Designing a nanobody against a mycobacterial DUF732 protein

A phenylalanine on one of the target's helices stood at the centre of this site, with histidines nearby and proline-containing loops around it. The target was a DUF732 domain-containing protein from Mycobacterium, possibly just one domain of it, and the binder was a nanobody. All structures and effects on binding were computational judgments drawn from modelled interfaces, and none was measured.

Target sequence: MGVYLSRDKTATSPGPQTVTISASSAAIAPADGADAQFLSLLDGYGIKDNGKAAIRQRFMELGHHTCFLLLPPRPQSLELTVNNILSAQDQDTAAGNRWPMRFTHDDAEHLAQSAITAYCPSAQK

Starting nanobody: QVQLQESGGGLVQAGGSLRLSCAASGSISSDNIMGWYRQAPGKEREFVAAINFGGQTFYADSVKGRFTISRDNAKNTVYLQMNSLKPEDTAVYYCAVTSLGFGLKRYWGQGTQVTVSS

Computed backbone of the complex, before any changes:
């Protein structure tokens, strides 16, 4: 399973359309239940949101962003994605939005790996 | 800095459609991620959809197949086509832009109200 790109099939109609001028990458939409799979993987690693929906949404957002960074048009390193997760926690803490646990580097790596598995498995290979 | 202007909200009957737009201006890198979030009264803000500069997308499970995110990179504008709307989609919809390389710093719009009547 990989990260999916909604292809632009029309530029002239309002309805369900995509208007883009950038090159598209290989477009495979994530499988149904990808969010549930991601959250289950995080739970297996002991990564806790303590039932707080805002934190759960933040973790999913970071998972999507991990895949965005690993995939075309300019794939970045896994280590960059891990460091961005740690920086996001610091940014949230500074803004008064403390996470229920302080991530170690391993925690951030597990979040990134879980995202690859659930949202963009093609990026691992 | 970065300013976001949403438009396109309104009142619509269940089963209907709306198209939201959000234009970003200011100091923003080209490698940005644009997205939509929503917040219903008394609930936490939740993710709806996101799209990167290259056109890759993610959707919340609750909107897959009904909502389509797209962007026009020349205008730094993101769109959300919302079809088959349900009363549960009623919320204030917020545009967001995320810049890379700084802890994924996120900028928010003011929000636009979407109300779906049954």
């Amino acid at each position: 399973m990989g990260v999916y790109l909604s292809r632009d099939k029309t530029a002239t109609s309002p309805g369900p359309q995509t208007v883009t001028i950038s090159a598209s990458s290989a477009a495979i939409a994530p499988a149904d239940g990808a969010d549930a799979q991601f959250l289950s993987l995080l739970d297996g690693y002991g990564i806790k949101d303590n039932g707080k929906a805002a934190i759960r949404q933040r973790f999913m957002e970071l998972g999507h962003h991990t895949c965005f960074l690993l995939l075309p048009p300019r794939p970045q390193s896994l280590e960059l994605t891990v460091n961005n997760i740690l920086s996001a926690q610091d940014q949230d803490t500074a803004a008064g939005n403390r996470w229920p646990m302080r991530f170690t580097h391993d925690d951030a790596e597990h979040l990134a790996q879980s995202a690859i598995t659930a949202y963009c498995p093609s990026a691992q290979k | 800095q970065v300013q976001l202007q949403e438009s396109g909200g309104g009142l619509v009957q269940a089963g209907g459609s709306l198209r939201l737009s959000c234009a970003a201006s200011g100091s923003i890198s080209s490698d940005n991620i644009m997205g939509w979030y929503r917040q219903a009264p008394g609930k936490e803000r939740e993710f709806v959809a996101a799209i990167n500069f290259g056109g890759q997308t993610f959707y919340a499970d609750s909107v897959k197949g009904r909502f389509t995110i797209s962007r026009d990179n020349a205008k730094n504008t993101v769109y959300l086509q919302m079809n088959s709307l349900k009363p549960e989609d009623t919320a204030v919809y917020y545009c967001a832009v995320t810049s890379l390389g700084f802890g994924l710093k996120r900028y928010w719009g003011q929000g636009t109200q979407v109300t779906v009547s049954s």

Residues were numbered sequentially along each chain, without an antibody numbering scheme. In the starting model, the binder's Ile33, Ala50, Asn52 and Phe58 surrounded that phenylalanine, the target's Phe68. The binder's CDR3 lay along the target's His65, Leu69 and Asn84. Every replacement below was in the binder, and each variant was compared with the baseline, meaning the best design up to that point.

The first variant combined Ser30 to Gly in CDR1 with Phe58 to Ile in CDR2. Ser30 had grazed the target's Arg74, while Phe58 had rested against its Pro30, His64, Cys67, Phe68 and Tyr119. Once these replacements were made, the predicted interaction was undermined, and the starting design remained the baseline. Gly30 made no steady contact, Ile58 reached only the target's His64 and Phe68, and the binder shifted, losing framework hydrogen bonds. Isoleucine probably covered this patch less well than a flat ring, although the paired changes could not be separated.

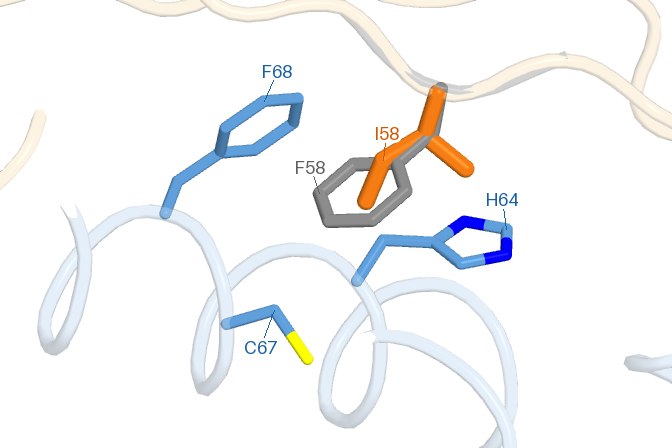
Phe58 to Ile beside the target's His64, Cys67 and Phe68, with the old binder laid onto the new pose, the old side chain in gray, the new one in orange and target residues in blue. These views use one predicted model apiece and draw its polar contacts as dashes; the text follows the consensus of the predictions, so the two can differ.

The next variant paired Ile33 to Val in CDR1 with Thr57 to Ala in CDR2. Ile33 had leaned on the target's His65 and Phe68, and Thr57 had brushed its Pro30 and Phe68. The thing to know about this pair was that it strengthened the predicted interaction, so it became the baseline. Val33 kept the same partners, while Ala57 met the target's Ala23. The pose shifted, bringing the binder's Ile51, Ile69 and Ser70 to the target's Ser22 and Ala23, with a backbone hydrogen bond from Ile69. Smaller side chains may have let that loop come closer, but neither replacement was tested alone.

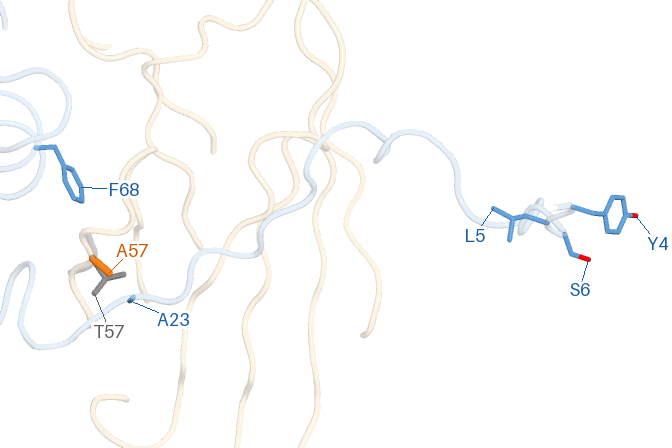
Thr57 to Ala, with the target's Ala23 and Phe68 among the residues drawn.

Gln56 to Ile changed a CDR2 residue that had lain against the target's Ile28 and Leu71. The replacement was roughly neutral for predicted affinity and was not carried forward. Ile56 kept those contacts and added the target's Pro72. This nonpolar edge apparently accepted either isoleucine or the carbon stem of glutamine.

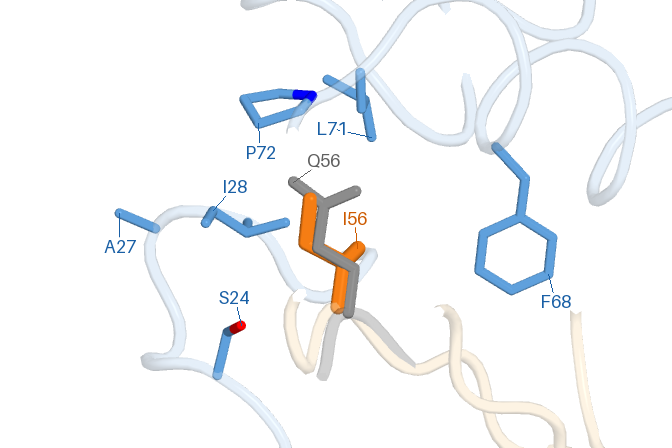
Gln56 to Ile near the target's Ile28, Leu71 and Pro72.

Thr98 to Val and Phe102 to Tyr were made together in CDR3. Thr98 had touched the target's His65, and the backbone of Phe102 had hydrogen-bonded to its Asn84. Relative to the baseline, the pair greatly weakened the modelled association and was dropped. The binder could not be placed reliably, so contacts offered no explanation. One change removed a hydroxyl and the other added one, and either might have disturbed the loop.

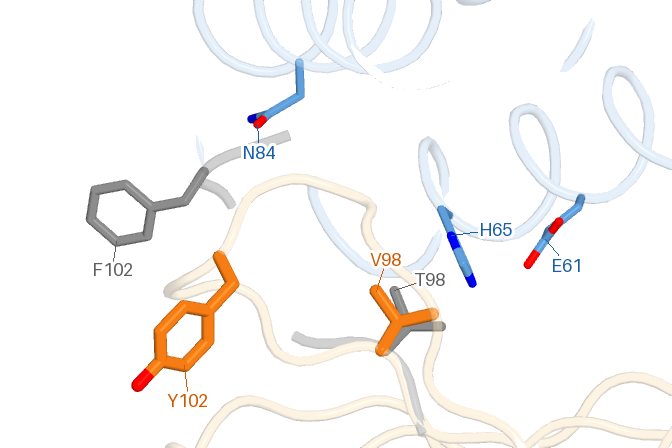
Thr98 to Val and Phe102 to Tyr, laid onto the earlier pose beside the target's Glu61, His65 and Asn84.

Val33 to Ala came with Phe58 to Glu. Val33 had contacted the target's His65 and Phe68, and Phe58 had covered its usual patch along with the target's Ile28. Modelling suggested that the binder lost much of its affinity, and the baseline stood. No dependable pose emerged. Burying a carboxylate among mostly nonpolar groups would be costly, though trimming Val33 could also have contributed.

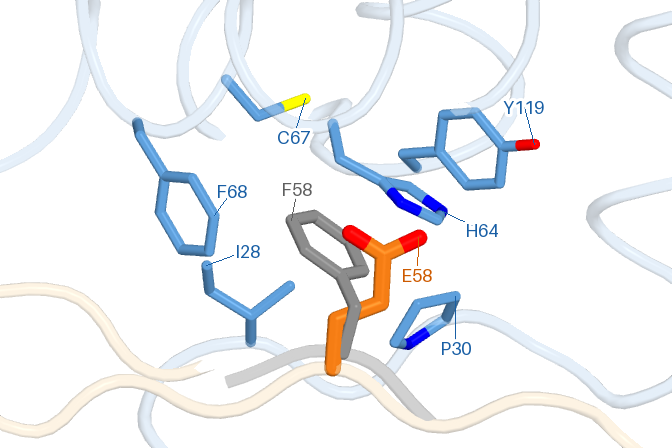
Phe58 to Glu, laid onto the earlier pose among the target's Pro30, His64, Cys67, Phe68 and Tyr119.

Another variant joined Val33 to Asp with Ala57 to Ser. Val33 had sat against the target's His65 and Phe68, and Ala57 against its Ala23. With these replacements made, the computed interaction was weaker, and neither was kept. Asp33 hydrogen-bonded to the target's His65 and still touched its Phe68, but Ser57 only skimmed its Ala23 and Phe68. The binder's Ile51, Leu100 and Gly103 also lost contacts. The new hydrogen bond may not have repaid the cost of taking polar groups out of water.

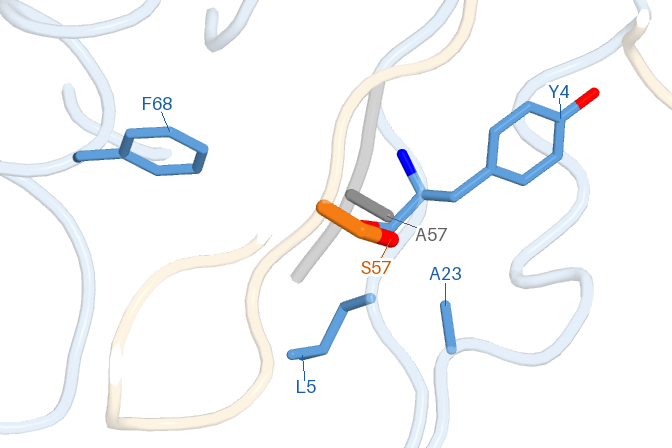
Ala57 to Ser near the target's Ala23 and Phe68.

Gly101 to Leu altered a CDR3 position that had made only faint contact with the target's Leu69 and Asn84. The replacement strengthened the predicted interaction and entered the baseline. Leu101 settled against the target's Gln76, while neighbouring Leu100 gained contact with the target's His65 and a backbone hydrogen bond to its Asn84. Leucine probably filled vacant space and steadied a loop that glycine had left flexible.

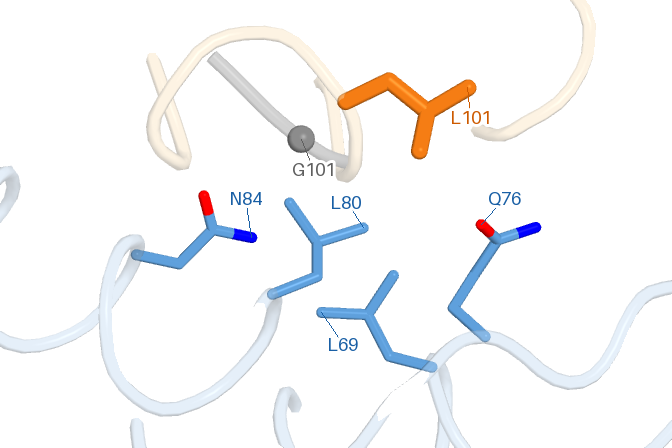
Gly101 to Leu among the target's Leu69, Gln76, Leu80 and Asn84.

Phe58 to Leu replaced the ring that lay on the target's Pro30, His64, Cys67, Phe68 and Tyr119. It sharply reduced predicted affinity and was set aside. Leu58 touched the target's Ile28, Pro30, His64 and Phe68 but missed its Cys67 and Tyr119, and the binder's Gln56 left the target's Leu71. Being hydrophobic seemed insufficient here without the ring's reach and shape.

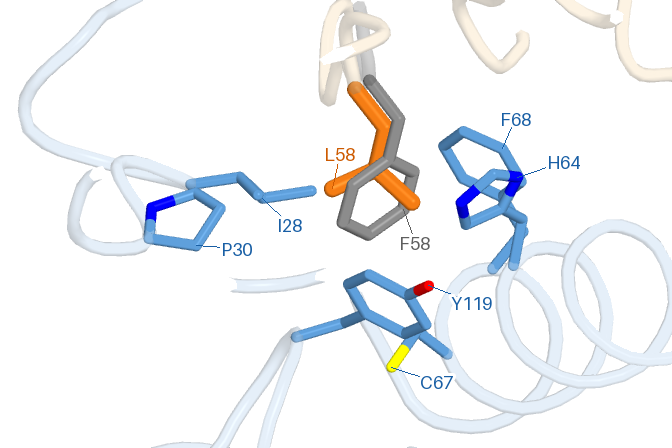
Phe58 to Leu among the target's Ile28, Pro30, His64, Cys67, Phe68 and Tyr119.

Gly55 to Gln added a side chain where CDR2 had passed lightly over the target's Ile21, Ser22 and Ala23. Compared with the baseline, it weakened the modelled association and was not retained. Gln55 just reached the target's Val19, and the pose shifted. The binder's Tyr59 picked up the target's Pro16, but its Ile69 and Arg71 lost backbone hydrogen bonds to the target's Ala23 and Ile21. Glycine probably left the room needed for this backbone pairing.

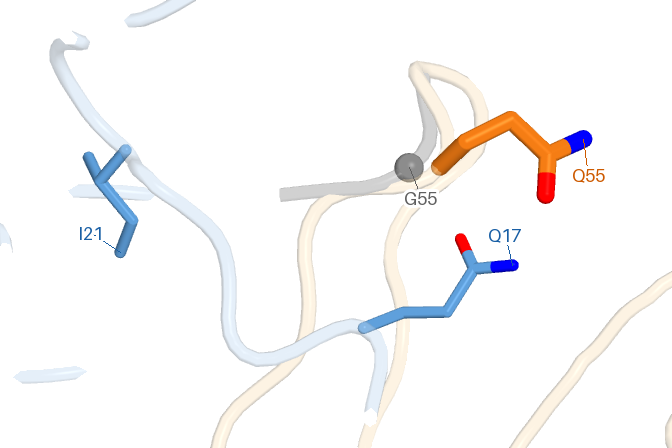
Gly55 to Gln near the target's Gln17 and Ile21.

Phe58 to Arg put a positive charge where the ring had met the target's Pro30, His64, Cys67, Phe68 and Tyr119. In the model, the binder lost a great deal of affinity, so the baseline was unchanged. It adopted a different pose, in which the new arginine touched only the target's Phe68. A flexible, charged side chain was presumably a poor match for this largely nonpolar patch.

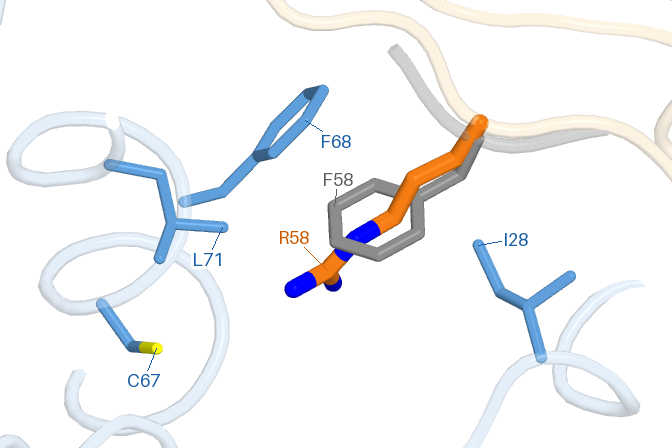
Phe58 to Arg near the target's Ile28, Cys67, Phe68 and Leu71, with the old binder laid onto the new pose.

Phe58 to Asn placed a small, neutral amide on the same patch. Once it was made, the predicted interaction was severely undermined, and the variant was discarded. The model found no trustworthy placement. Asparagine was likely both too short and too polar to stand in for the ring.

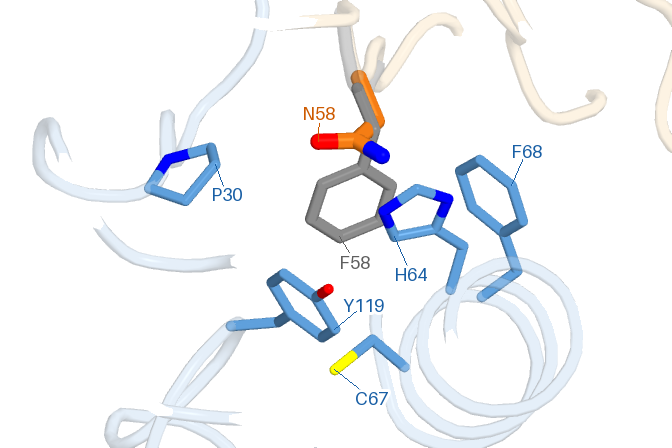
Phe58 to Asn, laid onto the earlier pose among the target's Pro30, His64, Cys67, Phe68 and Tyr119.

Ile51 to Phe and Gly55 to Leu were combined in CDR2. Ile51 had rested on the target's Ala23, and Gly55 had grazed its Ile21 to Ala23 stretch. The pair greatly weakened the predicted interaction and was not adopted. The binding pose became uncertain. Added bulk may have crowded the target's loop, consistent with the glutamine result at position 55, but Phe51 could also have disrupted the nanobody's own packing.

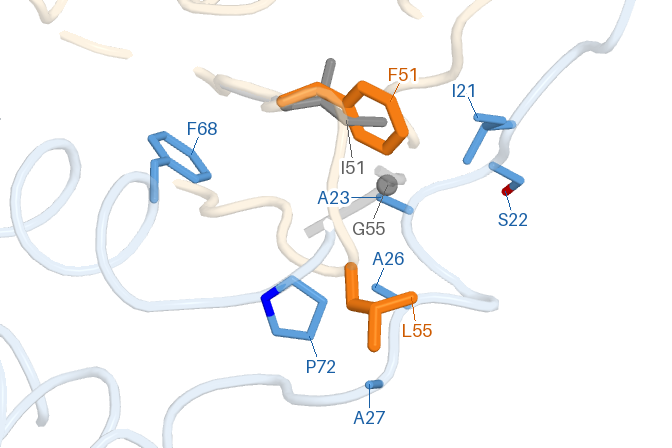
Ile51 to Phe and Gly55 to Leu, laid onto the earlier pose near the target's Ile21, Ser22, Ala23 and Phe68.

Phe58 to Ile was then made alone, where the ring still spanned the target's Pro30, His64, Cys67, Phe68 and Tyr119. It cut predicted affinity heavily, and phenylalanine stayed. Ile58 again held only the target's His64 and Phe68, and the binder's Leu100 lost the target's His65. Isolated in this way, the result supported the inference that a branched aliphatic side chain could not fill the ring's place.

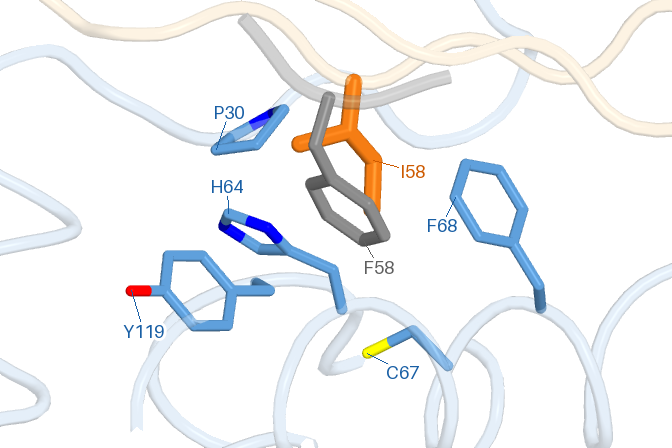
Phe58 to Ile among the target's Pro30, His64, Cys67, Phe68 and Tyr119.

Asn52 to Leu changed a CDR2 residue that had touched the target's Phe68 and hydrogen-bonded to the backbone of its Pro72. Relative to the baseline, the modelled association was far weaker, and the change was dropped. No reliable pose was obtained. Leucine resembles asparagine in size but has no side-chain hydrogen bond donor, so the lost amide was a plausible cause.

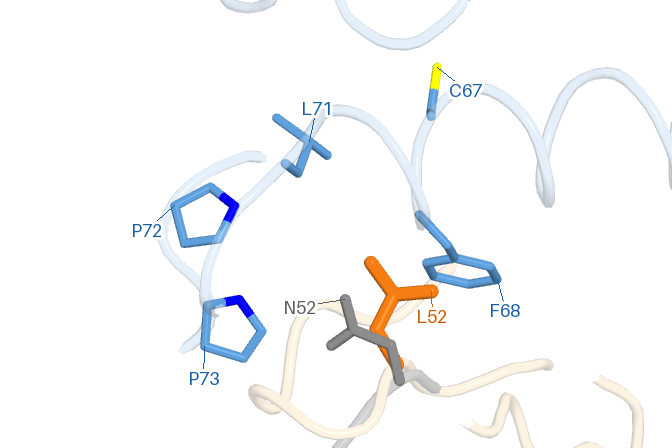
Asn52 to Leu, laid onto the earlier pose near the target's Phe68, Leu71, Pro72 and Pro73.

Leu101 to Phe enlarged the CDR3 side chain that had rested on the target's Gln76. Modelling suggested that the binder lost affinity, so leucine remained. Phe101 lay instead against the target's Leu69 and Leu80, and the binder's Lys64 gained a hydrogen bond to the backbone of the target's Pro30. These favourable-looking contacts did not explain the decline, though the rigid ring may have fitted less comfortably.

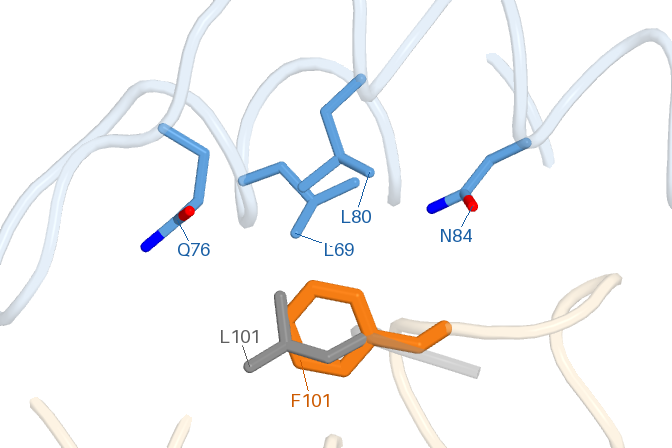
Leu101 to Phe among the target's Leu69, Gln76, Leu80 and Asn84.

Gln56 to Ile in CDR2 was paired with Leu104 to Phe in CDR3. Gln56 had by then been touching the target's Phe68 and Leu71, and Leu104 its His65 and Asn84. Once both were made, the predicted interaction was strengthened, and the variant became the baseline. Both positions kept their partners, with Ile56 adding the target's Pro72 and Phe104 adding its Leu62 and Leu69, although the binder's Leu100 lost the target's His65. The ring may have filled the space between helices more fully. Ile56 had been neutral on an earlier baseline, but Phe104 was never tested alone, so the gain belonged to the pair.

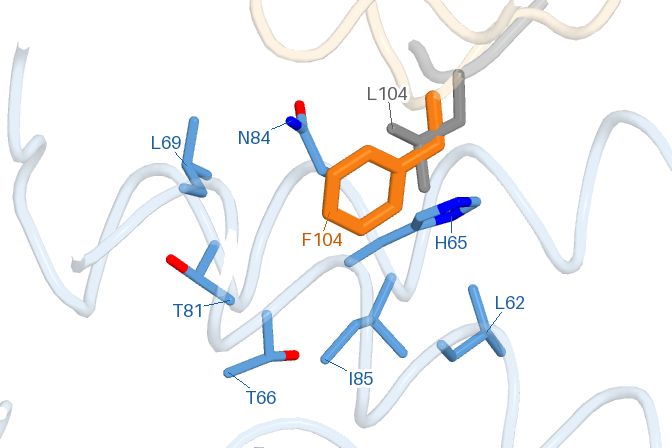
Leu104 to Phe among the target's Leu62, His65, Leu69 and Asn84.

That variant was the best design overall, with a confidently modelled interface and predicted binding far better than at the start. It carried Ile33 to Val, Gln56 to Ile, Thr57 to Ala, Gly101 to Leu and Leu104 to Phe.

Final nanobody: QVQLQESGGGLVQAGGSLRLSCAASGSISSDNVMGWYRQAPGKEREFVAAINFGGIAFYADSVKGRFTISRDNAKNTVYLQMNSLKPEDTAVYYCAVTSLLFGFKRYWGQGTQVTVSS

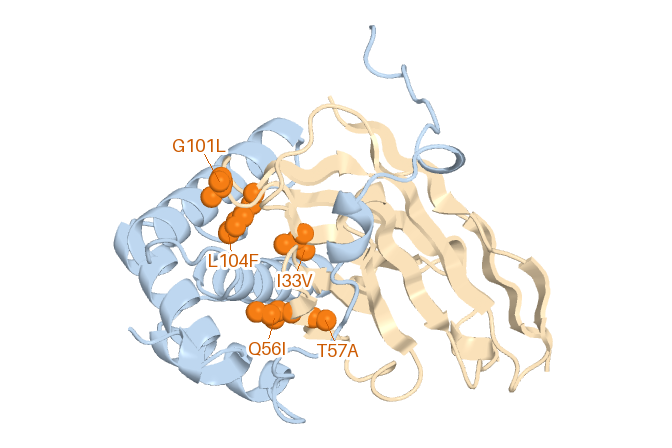
The whole final complex, with the target in pale blue, the binder in pale orange and the side chains that differ from the start as orange spheres.

The predictions favoured a binder that enclosed the target's Phe68. Above all they favoured phenylalanine at binder position 58, reaching to the target's Cys67 and Tyr119, since every aliphatic, polar or charged alternative tried there fared worse. Around it, the best design had nonpolar Val33, Ala50 and Ile56, while Asn52 supplied an amide for the backbone of the target's Pro72. Small residues at binder positions 55 and 57 appeared to suit the target's loop around Ala23.

In CDR3, the models preferred leucine at 101 to glycine or phenylalanine, and the best design laid Phe104 across the target's Leu62, His65 and Leu69. Backbone hydrogen bonds to the target's Asn84, and polar contacts from the binder's Tyr37 and Arg106 to the target's Glu61, completed the interface, though their contributions were not isolated. The predictions argued against losing the ring at binder position 58 or the amide at 52, against bulk at 55, and against the paired changes that made 33 and 57 polar or altered 98 and 102.